Mutating a minibinder against a Sphingobacterium XRE family regulator

The target was a DNA-binding XRE family transcriptional regulator from Sphingobacterium.

Target sequence: MKIGNTIKGLRKSQGLNQSELSEKAGITQTALSQIEGNKKFPSQNTLEAISAALGVTNAAIYIMSATVDDVPAENRETFKKVYPSLKNMLEELFIS

Starting binder sequence: SDKEIKELVKENNKLVEKFAEKFGLKVVPAGEGGLSLEVDPSSKNYPINRLMLSLIDEFFRFLEEKDVKKLKKIVKMYEIVVLLFV

Structure prediction before any mutation:
């Protein structure tokens, strides 16, 4: 699960550079760069700060980041069929 | 209604226990008869376990608000997570 790609995508969709998001989240730009590059997995507190600054929940970031590679091989076809519904539920509950 | 909320708490607990059994996680009480998970940051499954725990945290937030519509949706999301990852 590469949550850094999701964070970067959300940041860019809001027109923020790394300096702006890192300042809003109260972390260093270097820490944000490592997280977005998937070089470092953020702590719980760091992810909460980033998600709050982006206006989403931690759950939203995790759900948006999951791929077929994150599920057992026998469930991959089911993932493709049902995961879009999970993302829609996410958008209704957690992304304003 | 209070009856619907009690049933949703029971369904939350069933799904939490099923997830915990698969991933070898400790089930912990979280108030109002509800269950949550203890997760291990050193586990290779930590991101998947955090996904489920994040949904559980939202369940208890909606439970405090008594928002039955949101509670029903989050339980459906649990069912999908259990279906896919368990």

The structures and binding effects described here, however plausible, were computed rather than measured.

The starting binder served as the first template, meaning the best design so far. The first mutation was I80→M in its third helix, where isoleucine lay against target L86 and M89. Per the model, this probably left recognition of the target intact. Methionine also reached target V82 and S85, but the wider contact brought no clear gain, and I80 stayed.

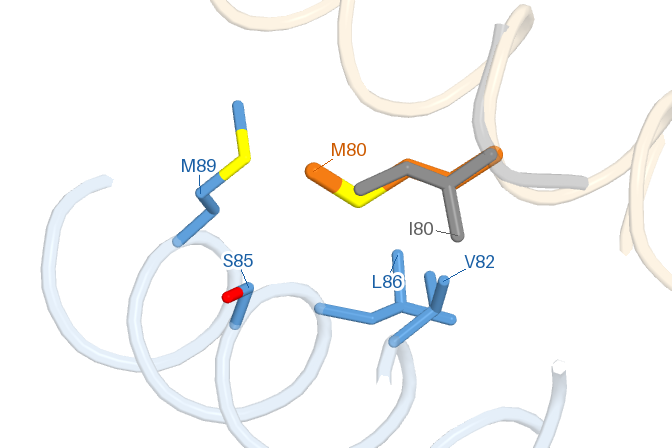
I80→M, with the old side chain in gray, the new one in orange, and target V82, S85, L86 and M89 in blue. Dashes in these pictures mark polar contacts in a single prediction; some don't hold up in repeat predictions, and the text doesn't count them.

L51→M changed a leucine in the second helix that rested on target Y62 and I63. Relative to the template, it strengthened the predicted association. Methionine kept the same partners, so its flexible, unbranched chain may simply have fitted this hydrophobic patch better. This design became the template.

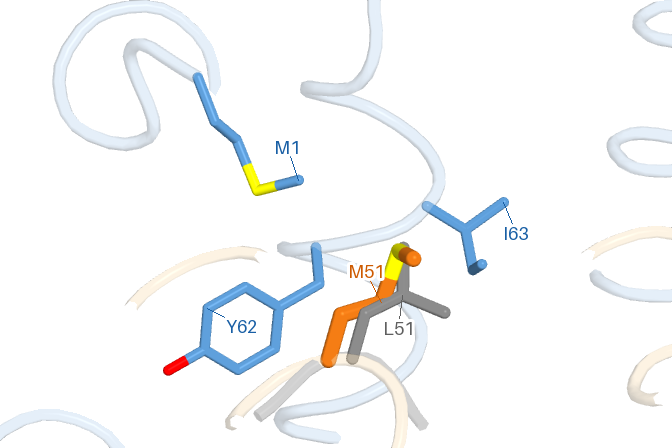
L51→M beside target M1, Y62 and I63.

The next design combined M51→Q, D57→N and K73→L. Binder M51 lay on target Y62 and I63, D57 grazed target Q44, and K73 formed a salt bridge with target E92 while touching target L93. With these mutations, the modelled hold on the target loosened greatly, and no reliable binding arrangement emerged. A polar amide on a hydrophobic patch and the loss of a charge pair were both plausible causes.

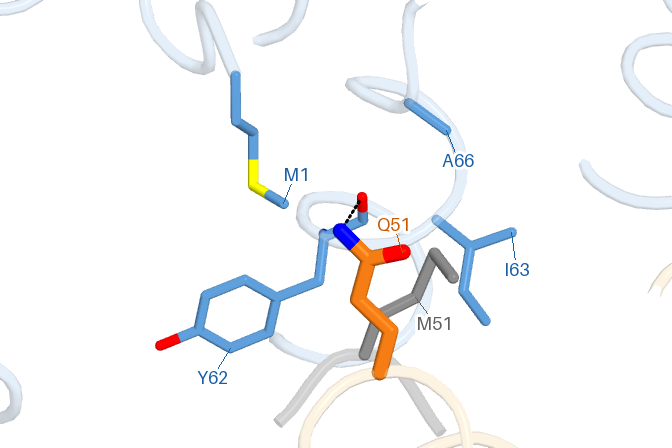
M51→Q with target M1, Y62, I63 and A66.

L55→I and F62→Y were paired in the second helix, where L55 brushed target A59 and I63, and F62 sat against target L93 and F94. Per the model, recognition probably remained as it was. Isoleucine stayed at the margin and tyrosine kept only target L93, while binder M77 gained target I63 and L93. Gains and losses may have balanced, and neither mutation was kept.

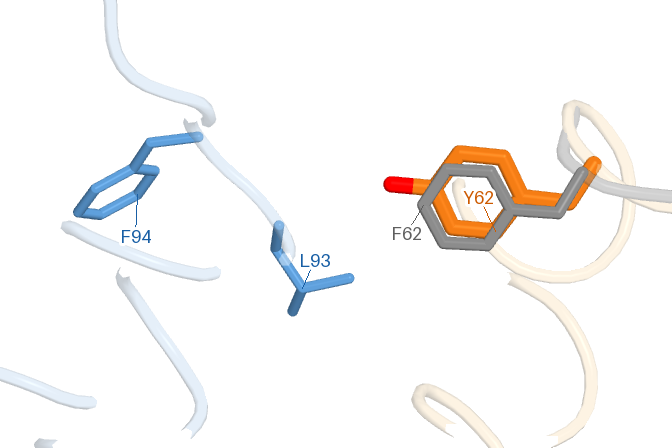
F62→Y near target L93 and F94.

L84→F altered the end of the third helix, where leucine nestled among target T78, F79 and V82 and made a backbone hydrogen bond to target N75. Relative to the template, the predicted association weakened. Phenylalanine retained all these partners, so the contacts alone did not explain the loss, though a rigid ring may have fitted less comfortably.

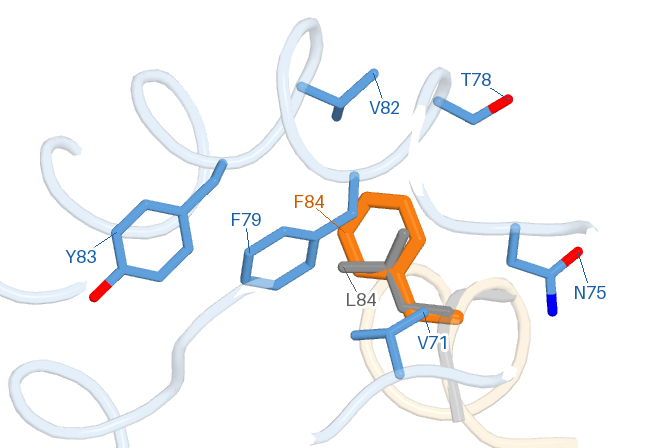
L84→F among target V71, N75, T78, F79, V82 and Y83.

K73→A and L84→Q replaced the lysine paired with target E92 and the leucine against target T78, F79 and V82. With both, the computed hold became far looser, and the binder could not be placed with confidence. Removing the salt bridge, making a hydrophobic contact polar, or both could have been responsible.

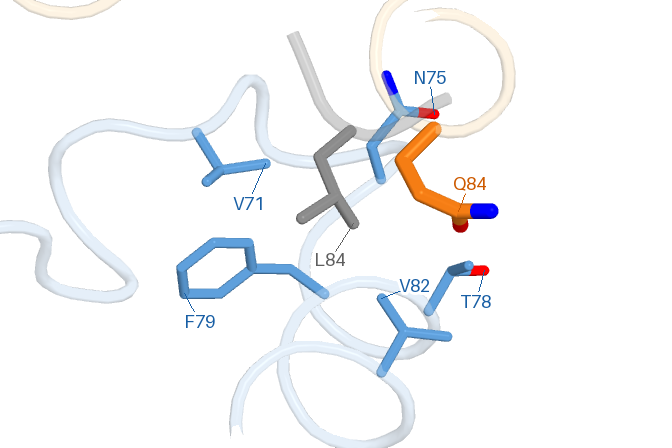
L84→Q with target V71, N75, T78, F79 and V82.

Another design carried R50→Y, L55→F and L83→I. In the template, R50 lay along target Q44 and Y62, L55 skimmed target A59 and I63, and L83 touched target T78. Per the model, the set probably impaired recognition. Y50 kept the same neighbors, F55 pressed more fully on target A59 and I63, and I83 traded target T78 for a backbone hydrogen bond to target N75. These contacts pointed to no single cause.

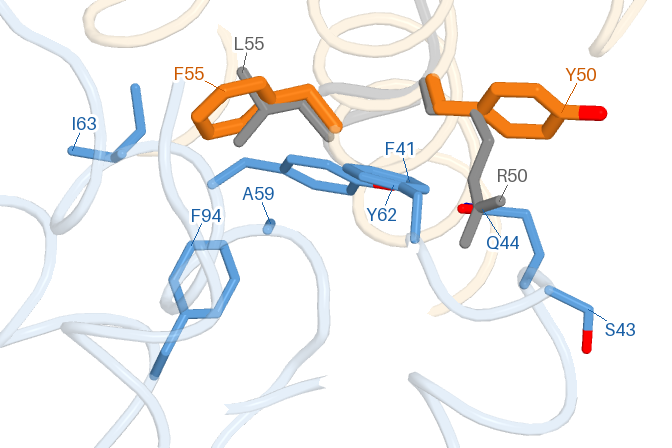
R50→Y and L55→F with target F41, S43, Q44, A59, Y62, I63 and F94.

L55→W, E58→V and L84→H changed, respectively, a light contact with target A59 and I63, a contact with target F94, and the packing against target T78, F79 and V82. Relative to the template, they sharply weakened the predicted association. The binder shifted, with W55 meeting target I63 and L90 and V58 remaining on target F94. H84 kept its backbone hydrogen bond but lost the leucine's packing. That loss, or the bulk of tryptophan, may have unsettled the interface.

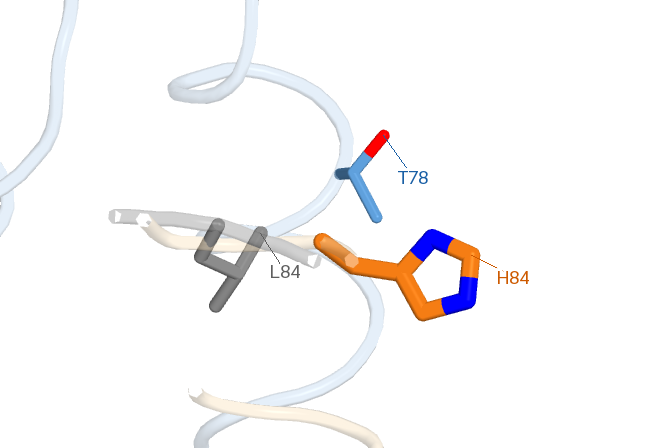
L84→H near target T78, with the old binder superimposed on the new pose.

E58→I, L84→D and F85→N came next. Binder E58 touched target F94, L84 occupied the patch around target F79, and F85 leaned on target D70 and V71. With these mutations, the expected hold loosened severely, leaving no dependable model of the complex. Putting a charge and an amide in place of neighboring hydrophobic side chains was a likely cause, although E58→I could have contributed.

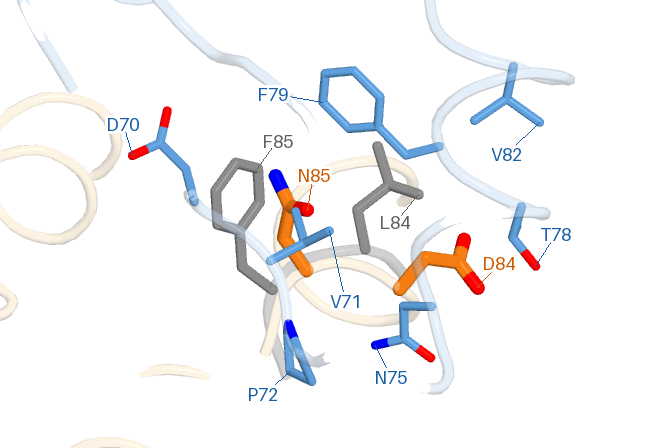
L84→D and F85→N laid onto the template's pose, with target D70, V71, P72, N75, T78, F79 and V82.

L84→Y alone again replaced the leucine against target T78, F79 and V82. Per the model, it probably impaired recognition badly. Tyrosine kept the backbone hydrogen bond and now also leaned on target N75, but it lost target F79, and binder L83 lost target T78. Together with the phenylalanine result, this suggested that the site disfavored a ring, especially one bearing a polar hydroxyl.

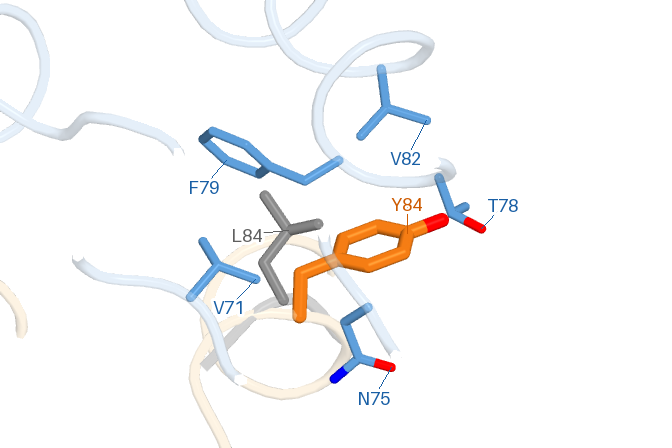
L84→Y among target V71, N75, T78, F79 and V82.

D57→K and L84→I changed the aspartate that grazed target Q44 and the same leucine by target F79. Relative to the template, the pair strengthened the predicted association. The longer lysine formed a hydrogen bond with target Q44, while isoleucine kept target T78 and F79 and the backbone bond to target N75. Either the new polar contact or the reshaped aliphatic side chain could have helped. Both were carried forward.

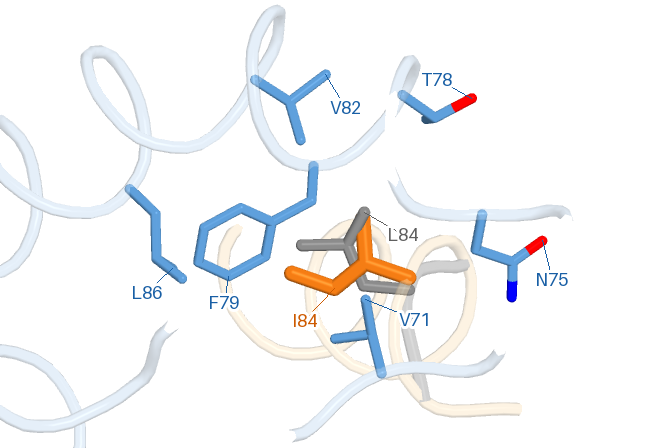
L84→I among target V71, N75, T78, F79, V82 and L86.

R50→M replaced the second-helix arginine lying along target Q44 and Y62. With it, the modelled hold on the target tightened. Methionine touched the same residues, which suggested that a long, flexible chain sufficed for packing and spared the cost of partly burying a charge. M50 joined the template.

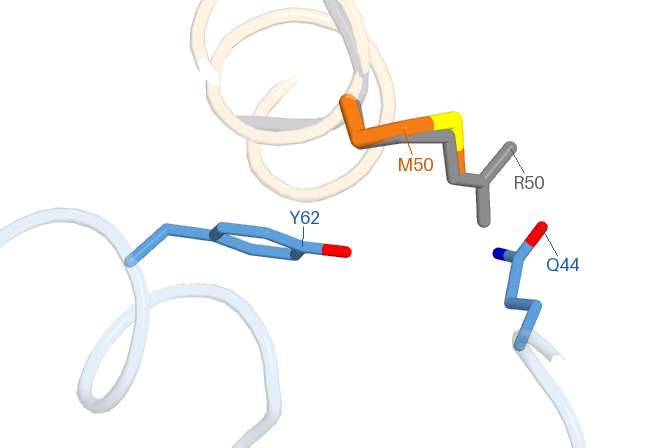
R50→M beside target Q44 and Y62.

L8→A and N12→A, at first-helix positions with no lasting target contact, were combined with I80→M, where isoleucine now touched target V82, L86 and M89. Per the model, the combination probably enhanced recognition. M80 added target S85, binder V81 met target L86, E58 reached target T57, and I84 exchanged target T78 for V82. Since I80→M alone had been neutral in the starting binder, the alanines may have acted indirectly, or methionine may have suited the altered interface. This design became the template.

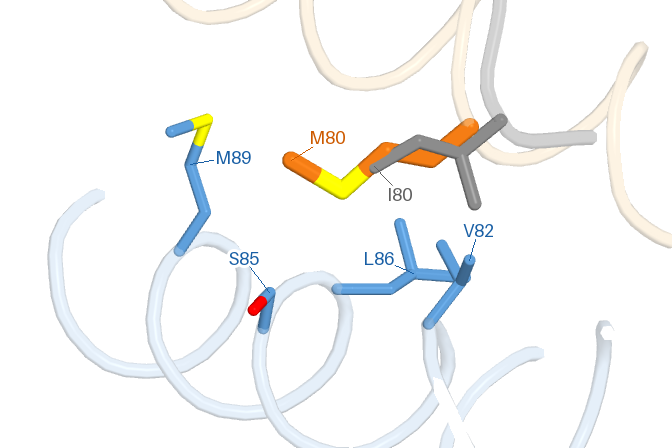
I80→M with target V82, S85, L86 and M89.

E58→M replaced the second-helix glutamate touching target T57 and F94. Relative to the template, it weakened the computed association. Methionine met target L93 instead, and binder L55 and F62 both lost target F94. Glutamate may therefore have supported the surrounding packing in a way that the more hydrophobic residue did not.

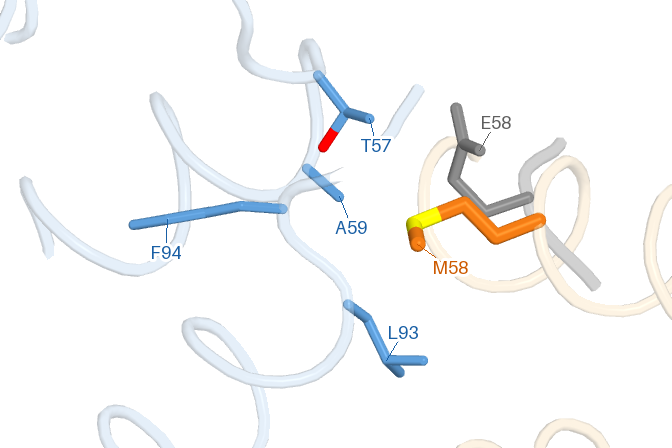
E58→M with target T57, A59, L93 and F94.

P47→N and F62→Y lay toward opposite ends of the second helix, where proline touched target M1 and phenylalanine touched target L93 and F94. With both, the predicted hold was essentially unchanged. N47 formed a hydrogen bond to the backbone of target M1, and tyrosine kept the phenylalanine's partners. The new bond may merely have replaced one to water, and the template stayed.

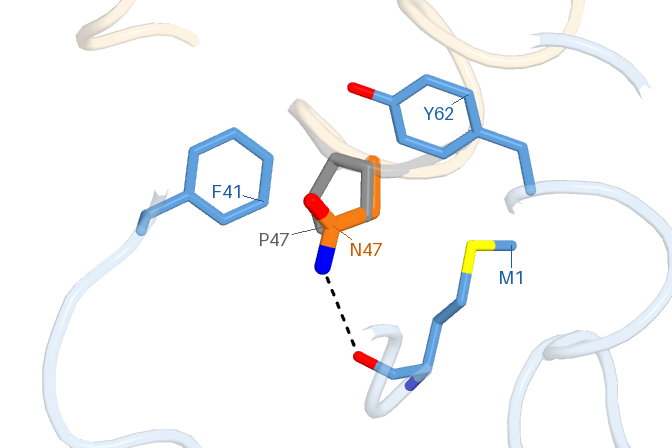
P47→N near target M1, F41 and Y62.

P47→N, at the proline against target M1, was then joined by F23→Y in the first helix and L35→E in the second strand, where neither old residue consistently touched the target. Per the model, this probably impaired recognition. Y23 brushed target P72, E35 made no lasting contact, and N47 stayed on target M1. The interface offered little explanation, but the more polar residues at 23 and 35 might have disturbed the binder's own fold.

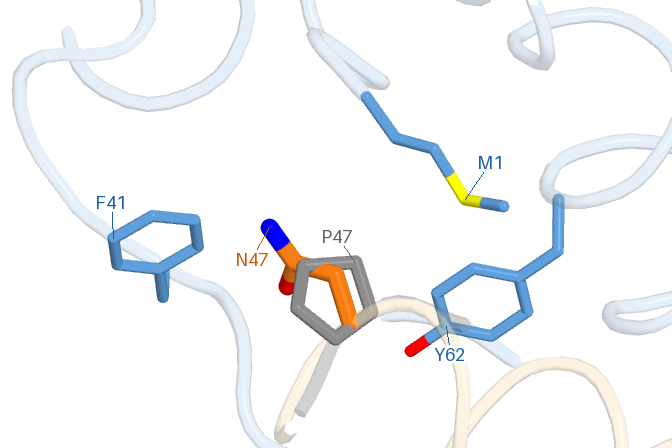
P47→N in the design with F23→Y and L35→E, beside target M1, F41 and Y62.

P47→N was next made alone, changing only the residue against target M1. Relative to the template, it did not appreciably alter the predicted association. Asparagine picked up target F41 as binder Y46 lost it, perhaps an even trade. Proline stayed, and the previous loss now pointed toward F23→Y, L35→E or both.

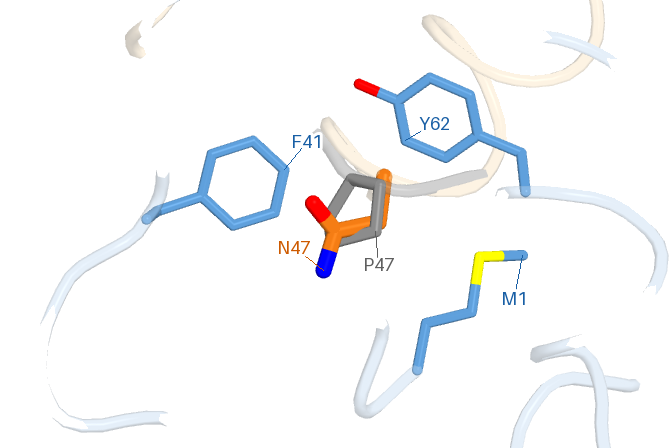
P47→N alone, with target M1, F41 and Y62.

F62→Y was also made alone, at the ring resting on target L93 and F94. With it, the modelled hold remained about the same. Tyrosine kept target L93, while binder I74 took up contact with target F94. The hydroxyl seemed tolerated without adding anything, and F62 was retained.

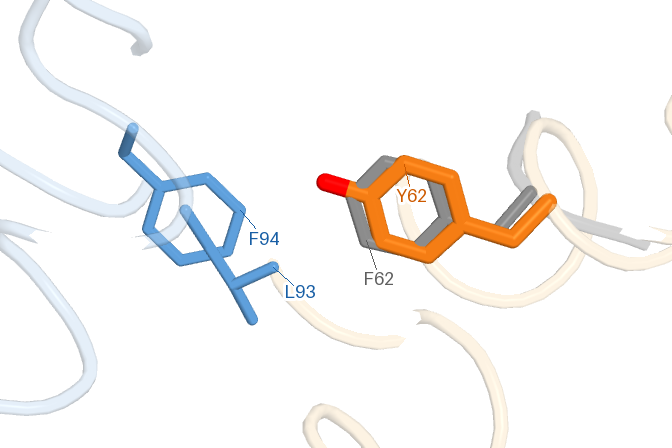
F62→Y alone, with target L93 and F94.

L35→E, F62→Y and I74→V were then combined. Binder L35 had no lasting target contact, F62 lay on target L93 and F94, and I74 in the third helix skimmed that same pair. Per the model, recognition was probably much impaired. The contacts hardly changed and did not account for this. Because F62→Y alone was neutral and both designs containing L35→E fared worse, a charge disrupting the binder's fold was a reasonable guess, though the smaller valine could also have mattered.

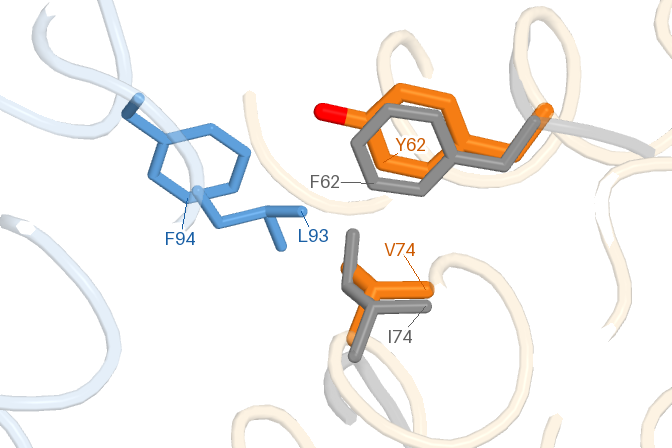
F62→Y and I74→V beside target L93 and F94.

The best design overall was thus the template carrying L8→A, N12→A, R50→M, L51→M, D57→K, I80→M and L84→I. It was predicted to bind far better than the starting binder, with a confidently modelled interface.

Final binder sequence: SDKEIKEAVKEANKLVEKFAEKFGLKVVPAGEGGLSLEVDPSSKNYPINMMMLSLIKEFFRFLEEKDVKKLKKIVKMYEMVVLIFV

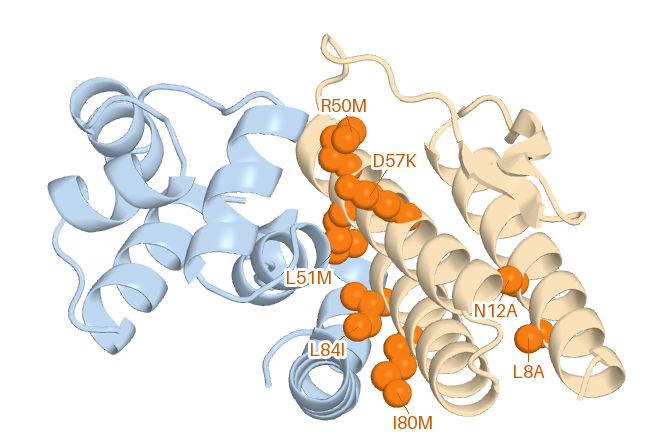
The whole final complex, with the target in pale blue, the binder in pale orange, and side chains that differ from the start as orange spheres.

For this target, the predictions favored a largely hydrophobic face built from the binder's second and third helices. Flexible methionines at binder positions 50 and 51, against target Q44, Y62 and I63, had the clearest support, since each helped alone. Binder M77, M80 and V81 covered the target helix around L86, and F85 lay on target D70 and V71. Binder position 84 suited a branched aliphatic residue beside target F79, while position 62 accepted phenylalanine or tyrosine beside target L93. Among polar residues, glutamate was preferred to methionine at binder position 58. The best design also paired K73 with target E92 and carried K57, though neither position was tested alone.

The predictions argued against aromatic rings at binder position 84. Less directly, from combined mutations, they also argued against polar residues at binder positions 51, 84 and 85, removal of the K73 salt bridge, and a charge at position 35. They favored side chains that fitted the existing patches, and an added contact or hydrogen bond was no guarantee of improvement.